Antibody Fv variants against a Bacillota UPF0102 protein

An arginine, paired with a tyrosine in a short loop between two strands, marks the binding site on UPF0102 protein SAMN02745823_00132 from Bacillota. Helices supply further basic side chains and a small nonpolar patch. All structures and binding effects described here are computed, and none has been measured.

Target sequence: MNTKIQGRWGEALALDYLRRKKYEAVGMGYRTRYGEIDLIVKNREFIVFAEVKLRKSDKFAQAREFVDRSKQERLRKTAALWLCEHETALQPRFDVIEIYAPYGTETRLPTINHIENAF

Starting Fv: VH: EVQLVESGGGLVQPGRSLRLSCTASGFTDDYNWPSWVRQAPGKGLEWVAEIYDEDDEYHTEYAESVKGRFTISRDDSKSIVYLQMNSLRTEDTALYYCTRYGTGSDSDDDDSPIDMEVWGKGTTVTVSS VL: DIQMTQSPSSVSASVGDRVTITCRASQSIGLVINWYQQKPGKAPKLLIYANSNLESGVPSRFSGSGSGTDFTLTISSLQPEDFASYFCQQIYEYPYTFGGGTKVEME

Structure prediction before any mutation:
């Protein structure tokens, strides 16, 4: 399975998970000269910029699964441009969606770890 | 350390061509949309062109003043961005900068990568009879 | 093309002064404006992106404000290293035009 198909599969899983938590999809794959945001979702209170991480092992993810400082800066800049282009009264929030899928797209019961307000 | 180095500038007659190169080094990421910006002597900044990455099929955009005469392109295997400048005019005389946003270290310390907008020092193009 | 009209073209100021530079866009650009500093013989340096967001490492004495067509860069207390030229740039639509620049020089 090539990396692009696995990435889209992971984003689809994350969206389904978030929809079940009452979030509405706003955008996917928003790209600027500063970077890319995987998912943009909202509920009644928040506009959420989410990073989706697809992993085959949960062991190392549990130890230190924070978006590193460089990625945080790219996400902040990219979100700032989105907010300039799209008027909203919702509170911005940055989340991480970790998906543990040891068999890739053939994983029957992937585990999702949703880290709200990750940075 | 991250850097961009422009080359290919020089003195040429109107109607001639030059190709500028911008070589990138020290970046740890592949996501970048490099641009060319020029500055005529004693004047302000003028955006010239931009090229997207492979995921956007290398889409390009140009300032109206150079459209049809200049072509931006890139060779990702060499980390080089080009500006092919044809039918040069005297008003193209400027210091040409390349710029991009990217991830890398601005020092020998490898455990502190930072994101920054990086500009080269520029290469001078003089178009004169 | 969106024209960016920057004023003043130059300002003489002393250390400690509050300096205000304005840009007016020929049409609404929302909040999609960047500000750059350029010292003599150097490449431009990004100060503020998306109207009011400071680039990493930029001192808090710099601030950006405005919306629509009228935008302002403010230096709340001018420091010796702030004598430079300043440029706005709209990044709302191609081509990403710059303002004409403002030279901040020692009185």
């Amino acid at each position: 399975m090539n990396t692009k198909i696995q990435g889209r599969w992971g984003e689809a899983l994350a969206l389904d998970y978030l929809r079940r938590k009452k979030y509405e999809a706003v955008g996917m794959g928003y790209r600027t000269r500063y970077g890319e945001i995987d998912l943009i979702v909202k509920n009644r209170e928040f506009i959420v910029f989410a990073e989706v991480k697809l992993r085959k092992s949960d062991k190392f993810a549990q130890a230190r699964e924070f978006v590193d400082r460089s990625k945080q800066e790219r996400l902040r800049k990219t979100a700032a441009l989105w907010l300039c282009e799209h008027e909203t009264a919702l509170q911005p929030r940055f989340d991480v969606i970790e998906i543990y899928a040891p068999y890739g797209t053939e994983t029957r019961l992937p585990t999702i770890n949703h880290i709200e307000n990750a940075f | 350390e991250v850097q961009l180095v422009e080359s290919g500038g020089g003195l040429v007659q109107p109607g001639r061509s030059l190709r500028l190169s911008c070589t990138a080094s020290g970046f740890t990421d592949d996501y970048n949309w490099p641009s060319w910006v020029r500055q005529a002597p004693g004047k302000g900044l003028e955006w010239v062109a931009e090229i997207y990455d492979e995921d956007d099929e290398y889409h390009t955009e140009y300032a109206e003043s150079v459209k049809g005469r200049f072509t931006i392109s890139r060779d990702d295997s060499k980390s080089i961005v080009y500006l092919q400048m044809n039918s040069l005019r005297t008003e193209d005389t400027a210091l040409y900068y390349c710029t991009r946003y990217g991830t890398g270290s601005d020092s020998d310390d490898d455990d502190s990568p930072i994101d920054m907008e990086v500009w080269g020092k520029g290469t001078t193009v003089t178009v004169s009879s | 093309d969106i024209q960016m009209t920057q004023s003043p073209s130059s300002v003489s100021a002393s250390v400690g002064d509050r300096v205000t530079i304005t840009c007016r866009a020929s049409q609404s650009i929302g909040l999609v404006i960047n500000w750059y500093q350029q010292k003599p013989g150097k490449a431009p340096k990004l100060l503020i992106y998306a109207n009011s967001n400071l680039e990493s490492g930029v001192p808090s004495r710099f601030s950006g404000s405005g919306s629509g067509t009228d935008f302002t860069l403010t230096i709340s207390s001018l420091q010796p290293e702030d004598f430079a030229s300043y440029f706005c740039q709209q990044i709302y639509e191609y081509p990403y035009t710059f303002g004409g620049g403002t030279k901040v020089e020692m009185e």

Numbering runs sequentially along each chain and follows no antibody scheme. Binder residues carry the prefix VH or VL, and residues without a prefix belong to the target. Each variant is built on and compared with the baseline, the best design up to that point.

VL L31K, in CDR-L1, is favored by the calculation and becomes the baseline. Leucine rests against target C84. Lysine keeps that contact and adds a hydrogen bond between the two backbones, while VL V32 settles against C84 and E85. The benefit may come from a better seated loop, since the lysine forms no salt bridge.

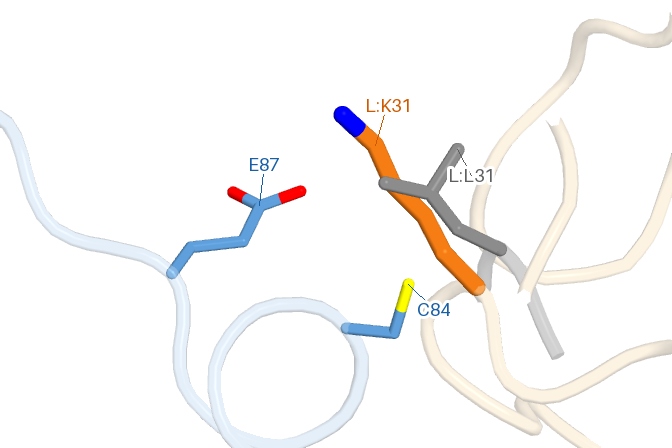
VL L31K beside target C84 and E87, with the old side chain in gray, the new one in orange and target residues in blue. In every panel, a dashed line is a polar contact in that particular model; the discussion ignores those that don't recur across predictions.

With VH S35P, in CDR-H1, predicted affinity decreases sharply, so serine stays. The serine only grazes target R33, yet the mutant cannot be placed reliably on the target. Proline lacks an amide hydrogen and restricts the backbone, which could distort the support for nearby VH W33.

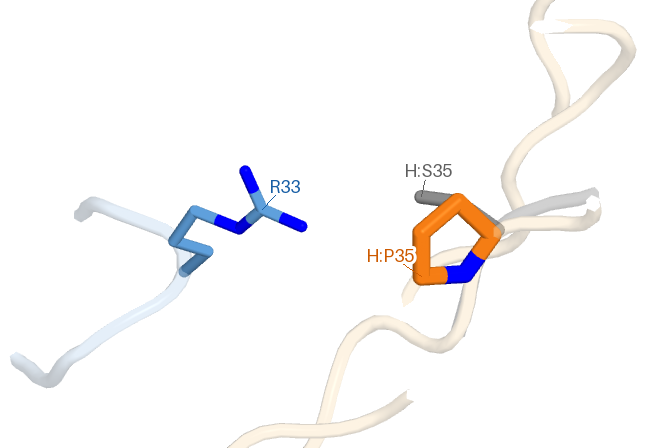
VH S35P with target R33.

VH I114V, in CDR-H3, is about level by the score and is not adopted. Isoleucine makes marginal contact with target R69, and the shorter valine has no stable partner. The backbone bond from VL K31 to C84 also disappears, at no evident cost.

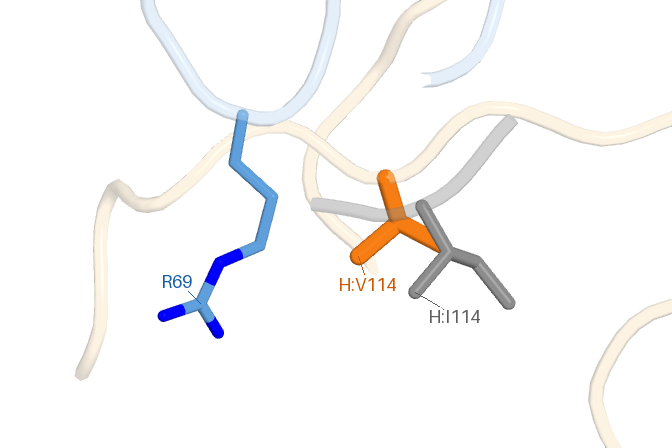
VH I114V with target R69.

The calculation strongly disfavors VH W33A, in CDR-H1, and the baseline stands. Tryptophan lies across target R31, T32 and R33, whereas the alanine variant has no dependable binding mode. A methyl group presumably cannot replace the broad surface that the indole offers this stretch.

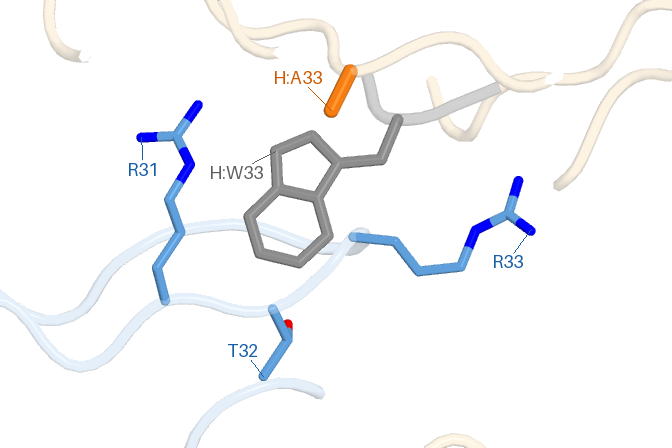
VH W33A with target R31, T32 and R33.

VH E54Q, in CDR-H2, leaves predicted affinity essentially unchanged and is set aside. Neither side chain engages the target consistently in this comparison, which may explain why removing the charge matters little.

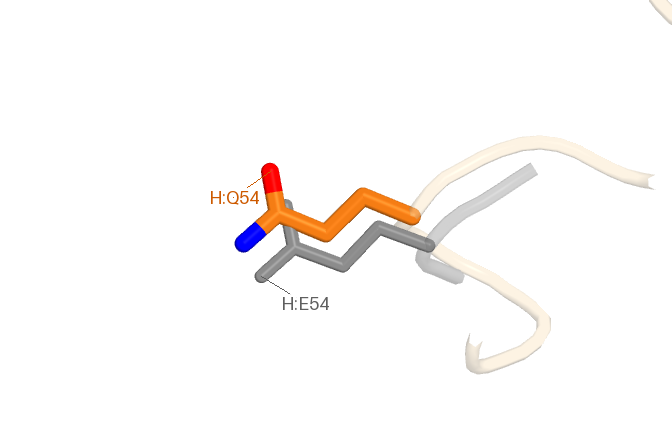
VH E54Q, with no target residue near enough to be drawn.

The double mutation VH D56G/VL N34V is superior by the score, and both changes are carried forward. In CDR-H2, aspartate packs and forms a salt bridge with target R31, while glycine merely brushes K4. In CDR-L1, asparagine hydrogen bonds to target Y34, which valine hardly reaches. Nearby contacts rearrange: VH D53 exchanges its salt bridge with R31 for a backbone hydrogen bond, VH D55 turns from K4 and R31 to pair with R8, and VL Y36 gains a hydrogen bond to R33. The new arrangement apparently outweighs the losses, but neither mutation can be credited alone.

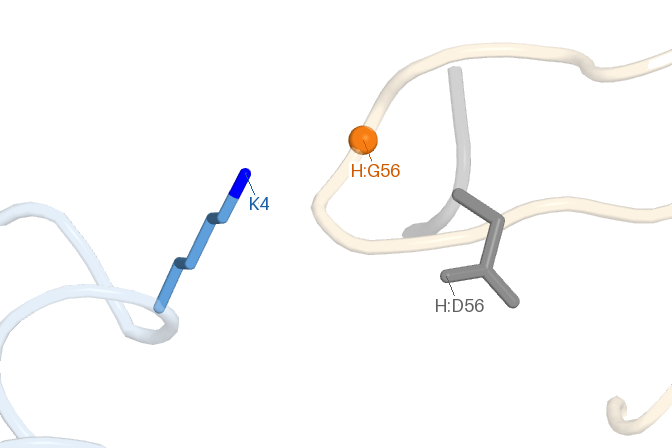
VH D56G with target K4, the old binder superimposed on the new pose.

VH Y101P, in CDR-H3, decreases predicted affinity and is dropped. Tyrosine fits against target Y34, R74 and K77 and hydrogen bonds to K77, whereas proline makes only a glancing contact with R33. VH T103 gains packing with S70, but the hydrogen bonds from VH D115 to S70 and from VL Y36 to R33 are lost. An aromatic ring probably suits this spot because it can lie against both the target tyrosine and the long stems of the basic residues.

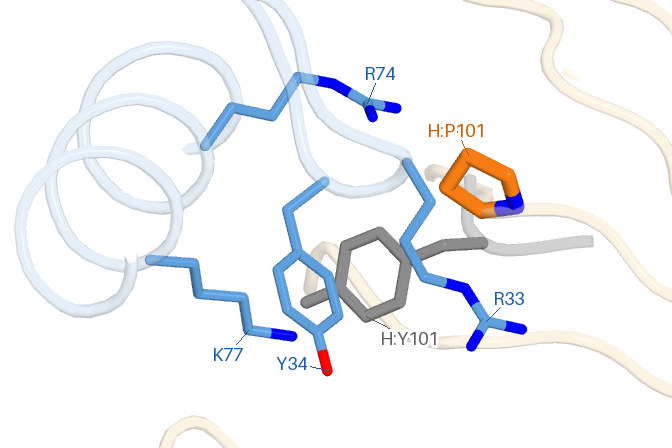
VH Y101P with target R33, Y34, R74 and K77.

VH W33Y is far inferior by the score, and tryptophan is retained. Tyrosine preserves the contacts with target T32 and R33 but gives up R31. Together with the alanine result, this suggests that the position needs the size and shape of the indole, and that aromatic character is not enough.

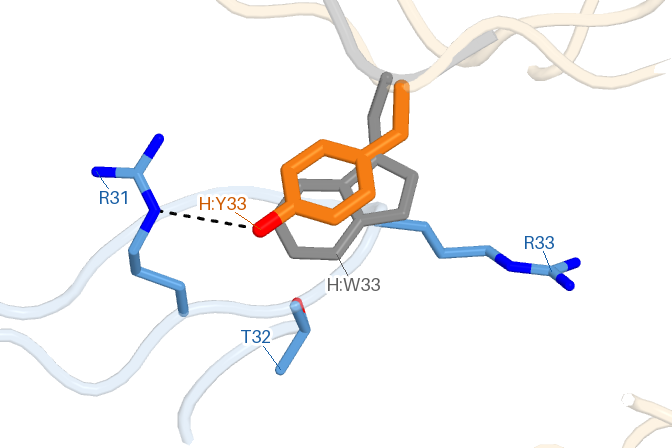
VH W33Y with target R31, T32 and R33.

In CDR-L2, VL A50M/N51Y is disfavored by the calculation and is not kept. Methionine extends the alanine's contact with target A80 to L81 and C84, while VL position 51 only skims C84 with either side chain. Other gains include VL V32 against L81. However, VH E117 loses its salt bridge to R33, VL Y36 its hydrogen bond to R33, and VL Y49 its packing with Y34. Added bulk against the helix may loosen the hold on the target loop, though the roles of the two mutations cannot be separated.

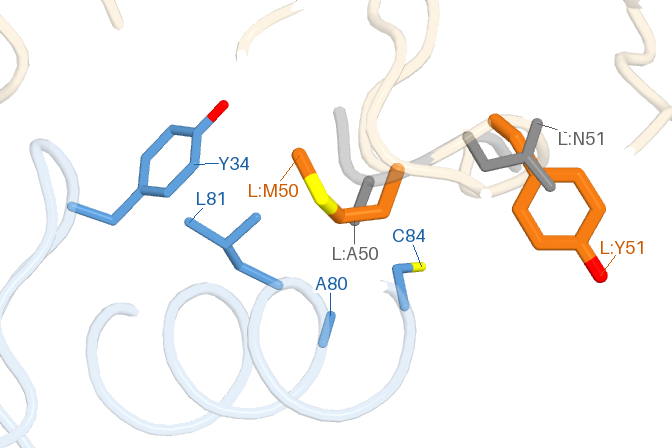
VL A50M/N51Y with target Y34, A80, L81 and C84.

VH G102V, in CDR-H3, brings a large decrease in predicted affinity, so glycine remains. Glycine has only slight contact with target R74, and with valine the model finds no convincing complex. A branched side chain may not fit here, or the loop may need a backbone conformation that favors glycine.

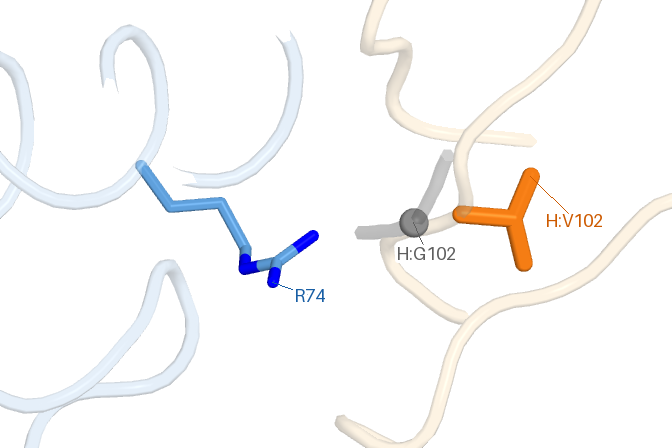
VH G102V with target R74.

VH Y31V, in CDR-H1, is heavily disfavored by the calculation and is discarded. Tyrosine nestles against target R31, Y34, G35 and E36 and hydrogen bonds to the backbone of T32 and G35. The valine variant has no well-defined placement, plausibly because it lacks both the ring's reach and the hydroxyl.

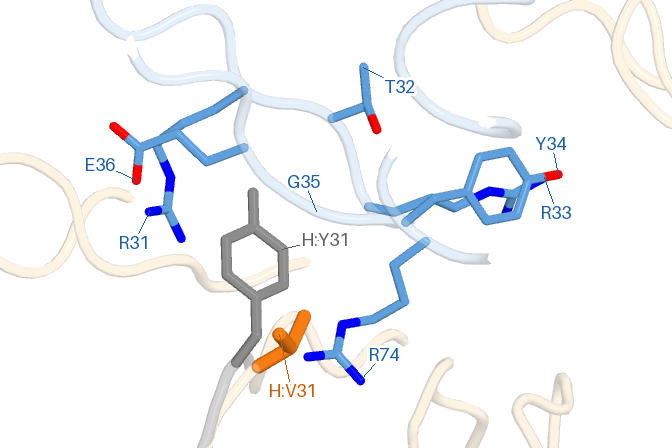
VH Y31V with target R31 through E36 and R74.

For VL G30K, in CDR-L1, predicted affinity increases, and the variant becomes the baseline. Glycine scarcely meets target C84, whereas lysine lies along E85 and hydrogen bonds to its backbone. Elsewhere, VH D55 regains its salt bridge with R31, VH Y31 and VH D53 lose contacts with R31, and VH E117 loses its salt bridge to R33. The added hold on E85 is a likely source of the gain, although it involves no salt bridge.

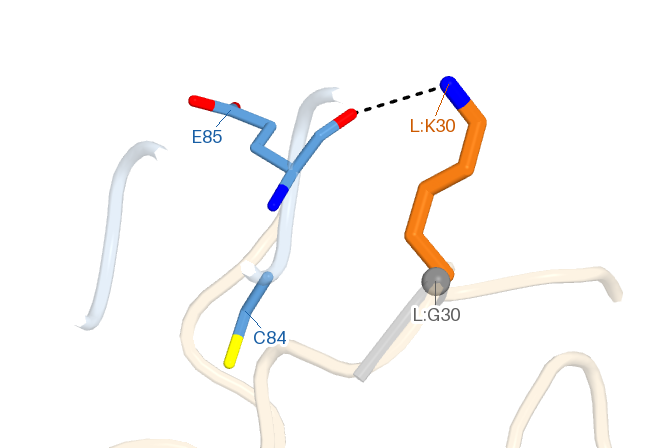
VL G30K with target C84 and E85.

VH Y101F/VL Y49H is roughly neutral in the calculation, leaving the baseline in place. Phenylalanine touches target Y34, R74 and K77, as tyrosine does. The framework histidine keeps the contacts with Y34 and K77, and adds packing with L81 and a hydrogen bond to the K77 backbone. VH E117 also gains a hydrogen bond to Y34. The ring of VH Y101 thus seems more important than its hydroxyl, although the two mutations could offset each other.

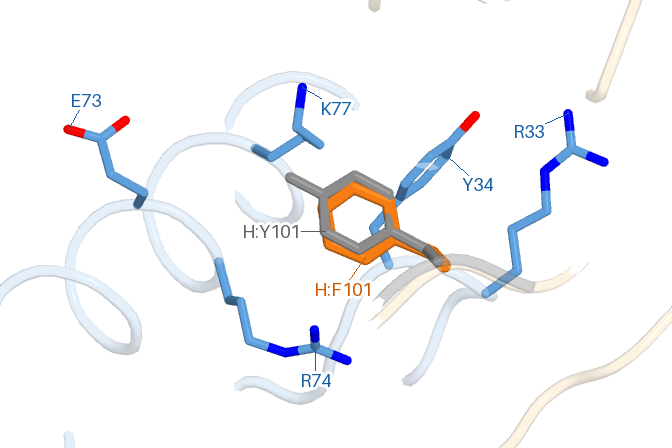
VH Y101F with target R33, Y34, E73, R74 and K77.

VH T103S, in CDR-H3, is comparable to the baseline by the score, and threonine stays. Threonine hydrogen bonds to target S70 and R74, and serine only to S70. The bond to R74 appears dispensable, perhaps because VH D29 and VH D115 also engage that arginine.

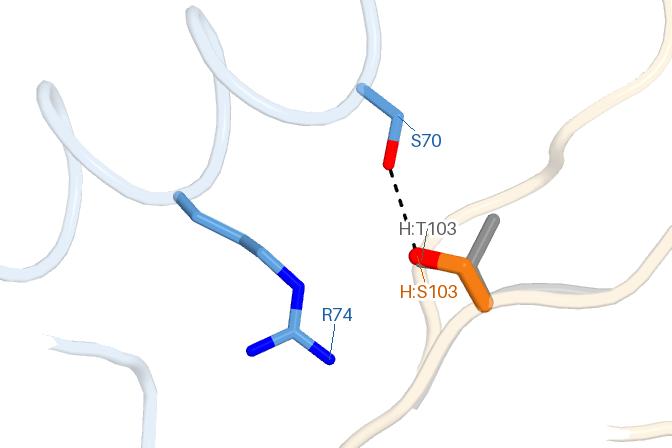
VH T103S with target S70 and R74.

The reversion VL K31L is inferior by the score, so lysine is kept. Leucine still touches target C84, but the bond between the backbones is lost, as is the contact of VL A50 with L81. This agrees with the forward mutation and supports a role for lysine in positioning CDR-L1.

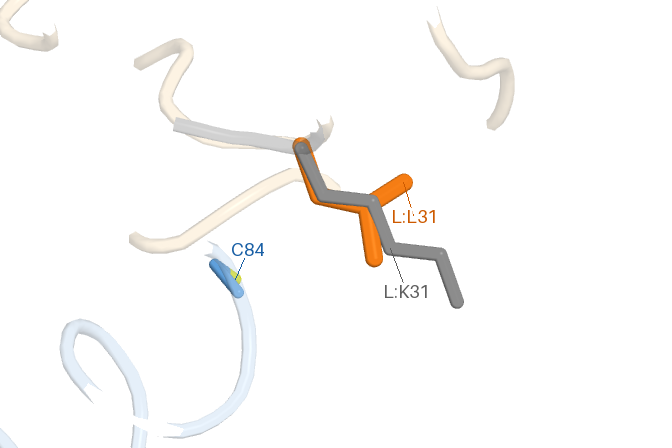
VL K31L with target C84.

The best design overall is VH D56G/VL G30K/VL L31K/VL N34V. It is far superior to the start by the score, and its interface is predicted with confidence.

Final Fv: VH: EVQLVESGGGLVQPGRSLRLSCTASGFTDDYNWPSWVRQAPGKGLEWVAEIYDEDGEYHTEYAESVKGRFTISRDDSKSIVYLQMNSLRTEDTALYYCTRYGTGSDSDDDDSPIDMEVWGKGTTVTVSS VL: DIQMTQSPSSVSASVGDRVTITCRASQSIKKVIVWYQQKPGKAPKLLIYANSNLESGVPSRFSGSGSGTDFTLTISSLQPEDFASYFCQQIYEYPYTFGGGTKVEME

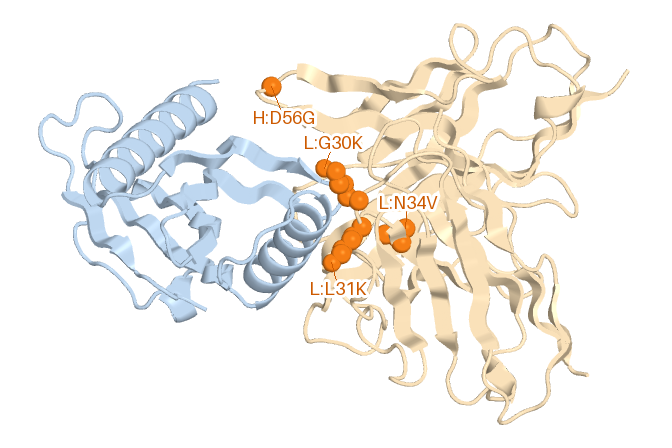
The whole final complex, with the target in pale blue, the binder in pale orange and side chains that differ from the start as orange spheres.

Against this target, the predictions favor aromatic side chains around the segment from R31 to G35: tryptophan at VH 33, a tyrosine that bonds to the target backbone at VH 31, and a ring at VH 101 against Y34, R74 and K77. Acidic residues meet the surrounding positive charges, with VH D29 and VH D115 at R74, VH D53 at K4, and VH D55 at R8 and R31, while VL Y36 and VL Q89 hydrogen bond to R33. Lysines are preferred at VL 30 and VL 31, where they engage the backbone of E85 and C84, and glycine at VH 56 is favored jointly with valine at VL 34. Conservative changes at VH 54, VH 103 and VH 114 make little computed difference. The predictions argue against smaller side chains at VH 31 or VH 33, proline at VH 35 or VH 101, valine in place of VH G102, and combined bulk at VL 50 and VL 51.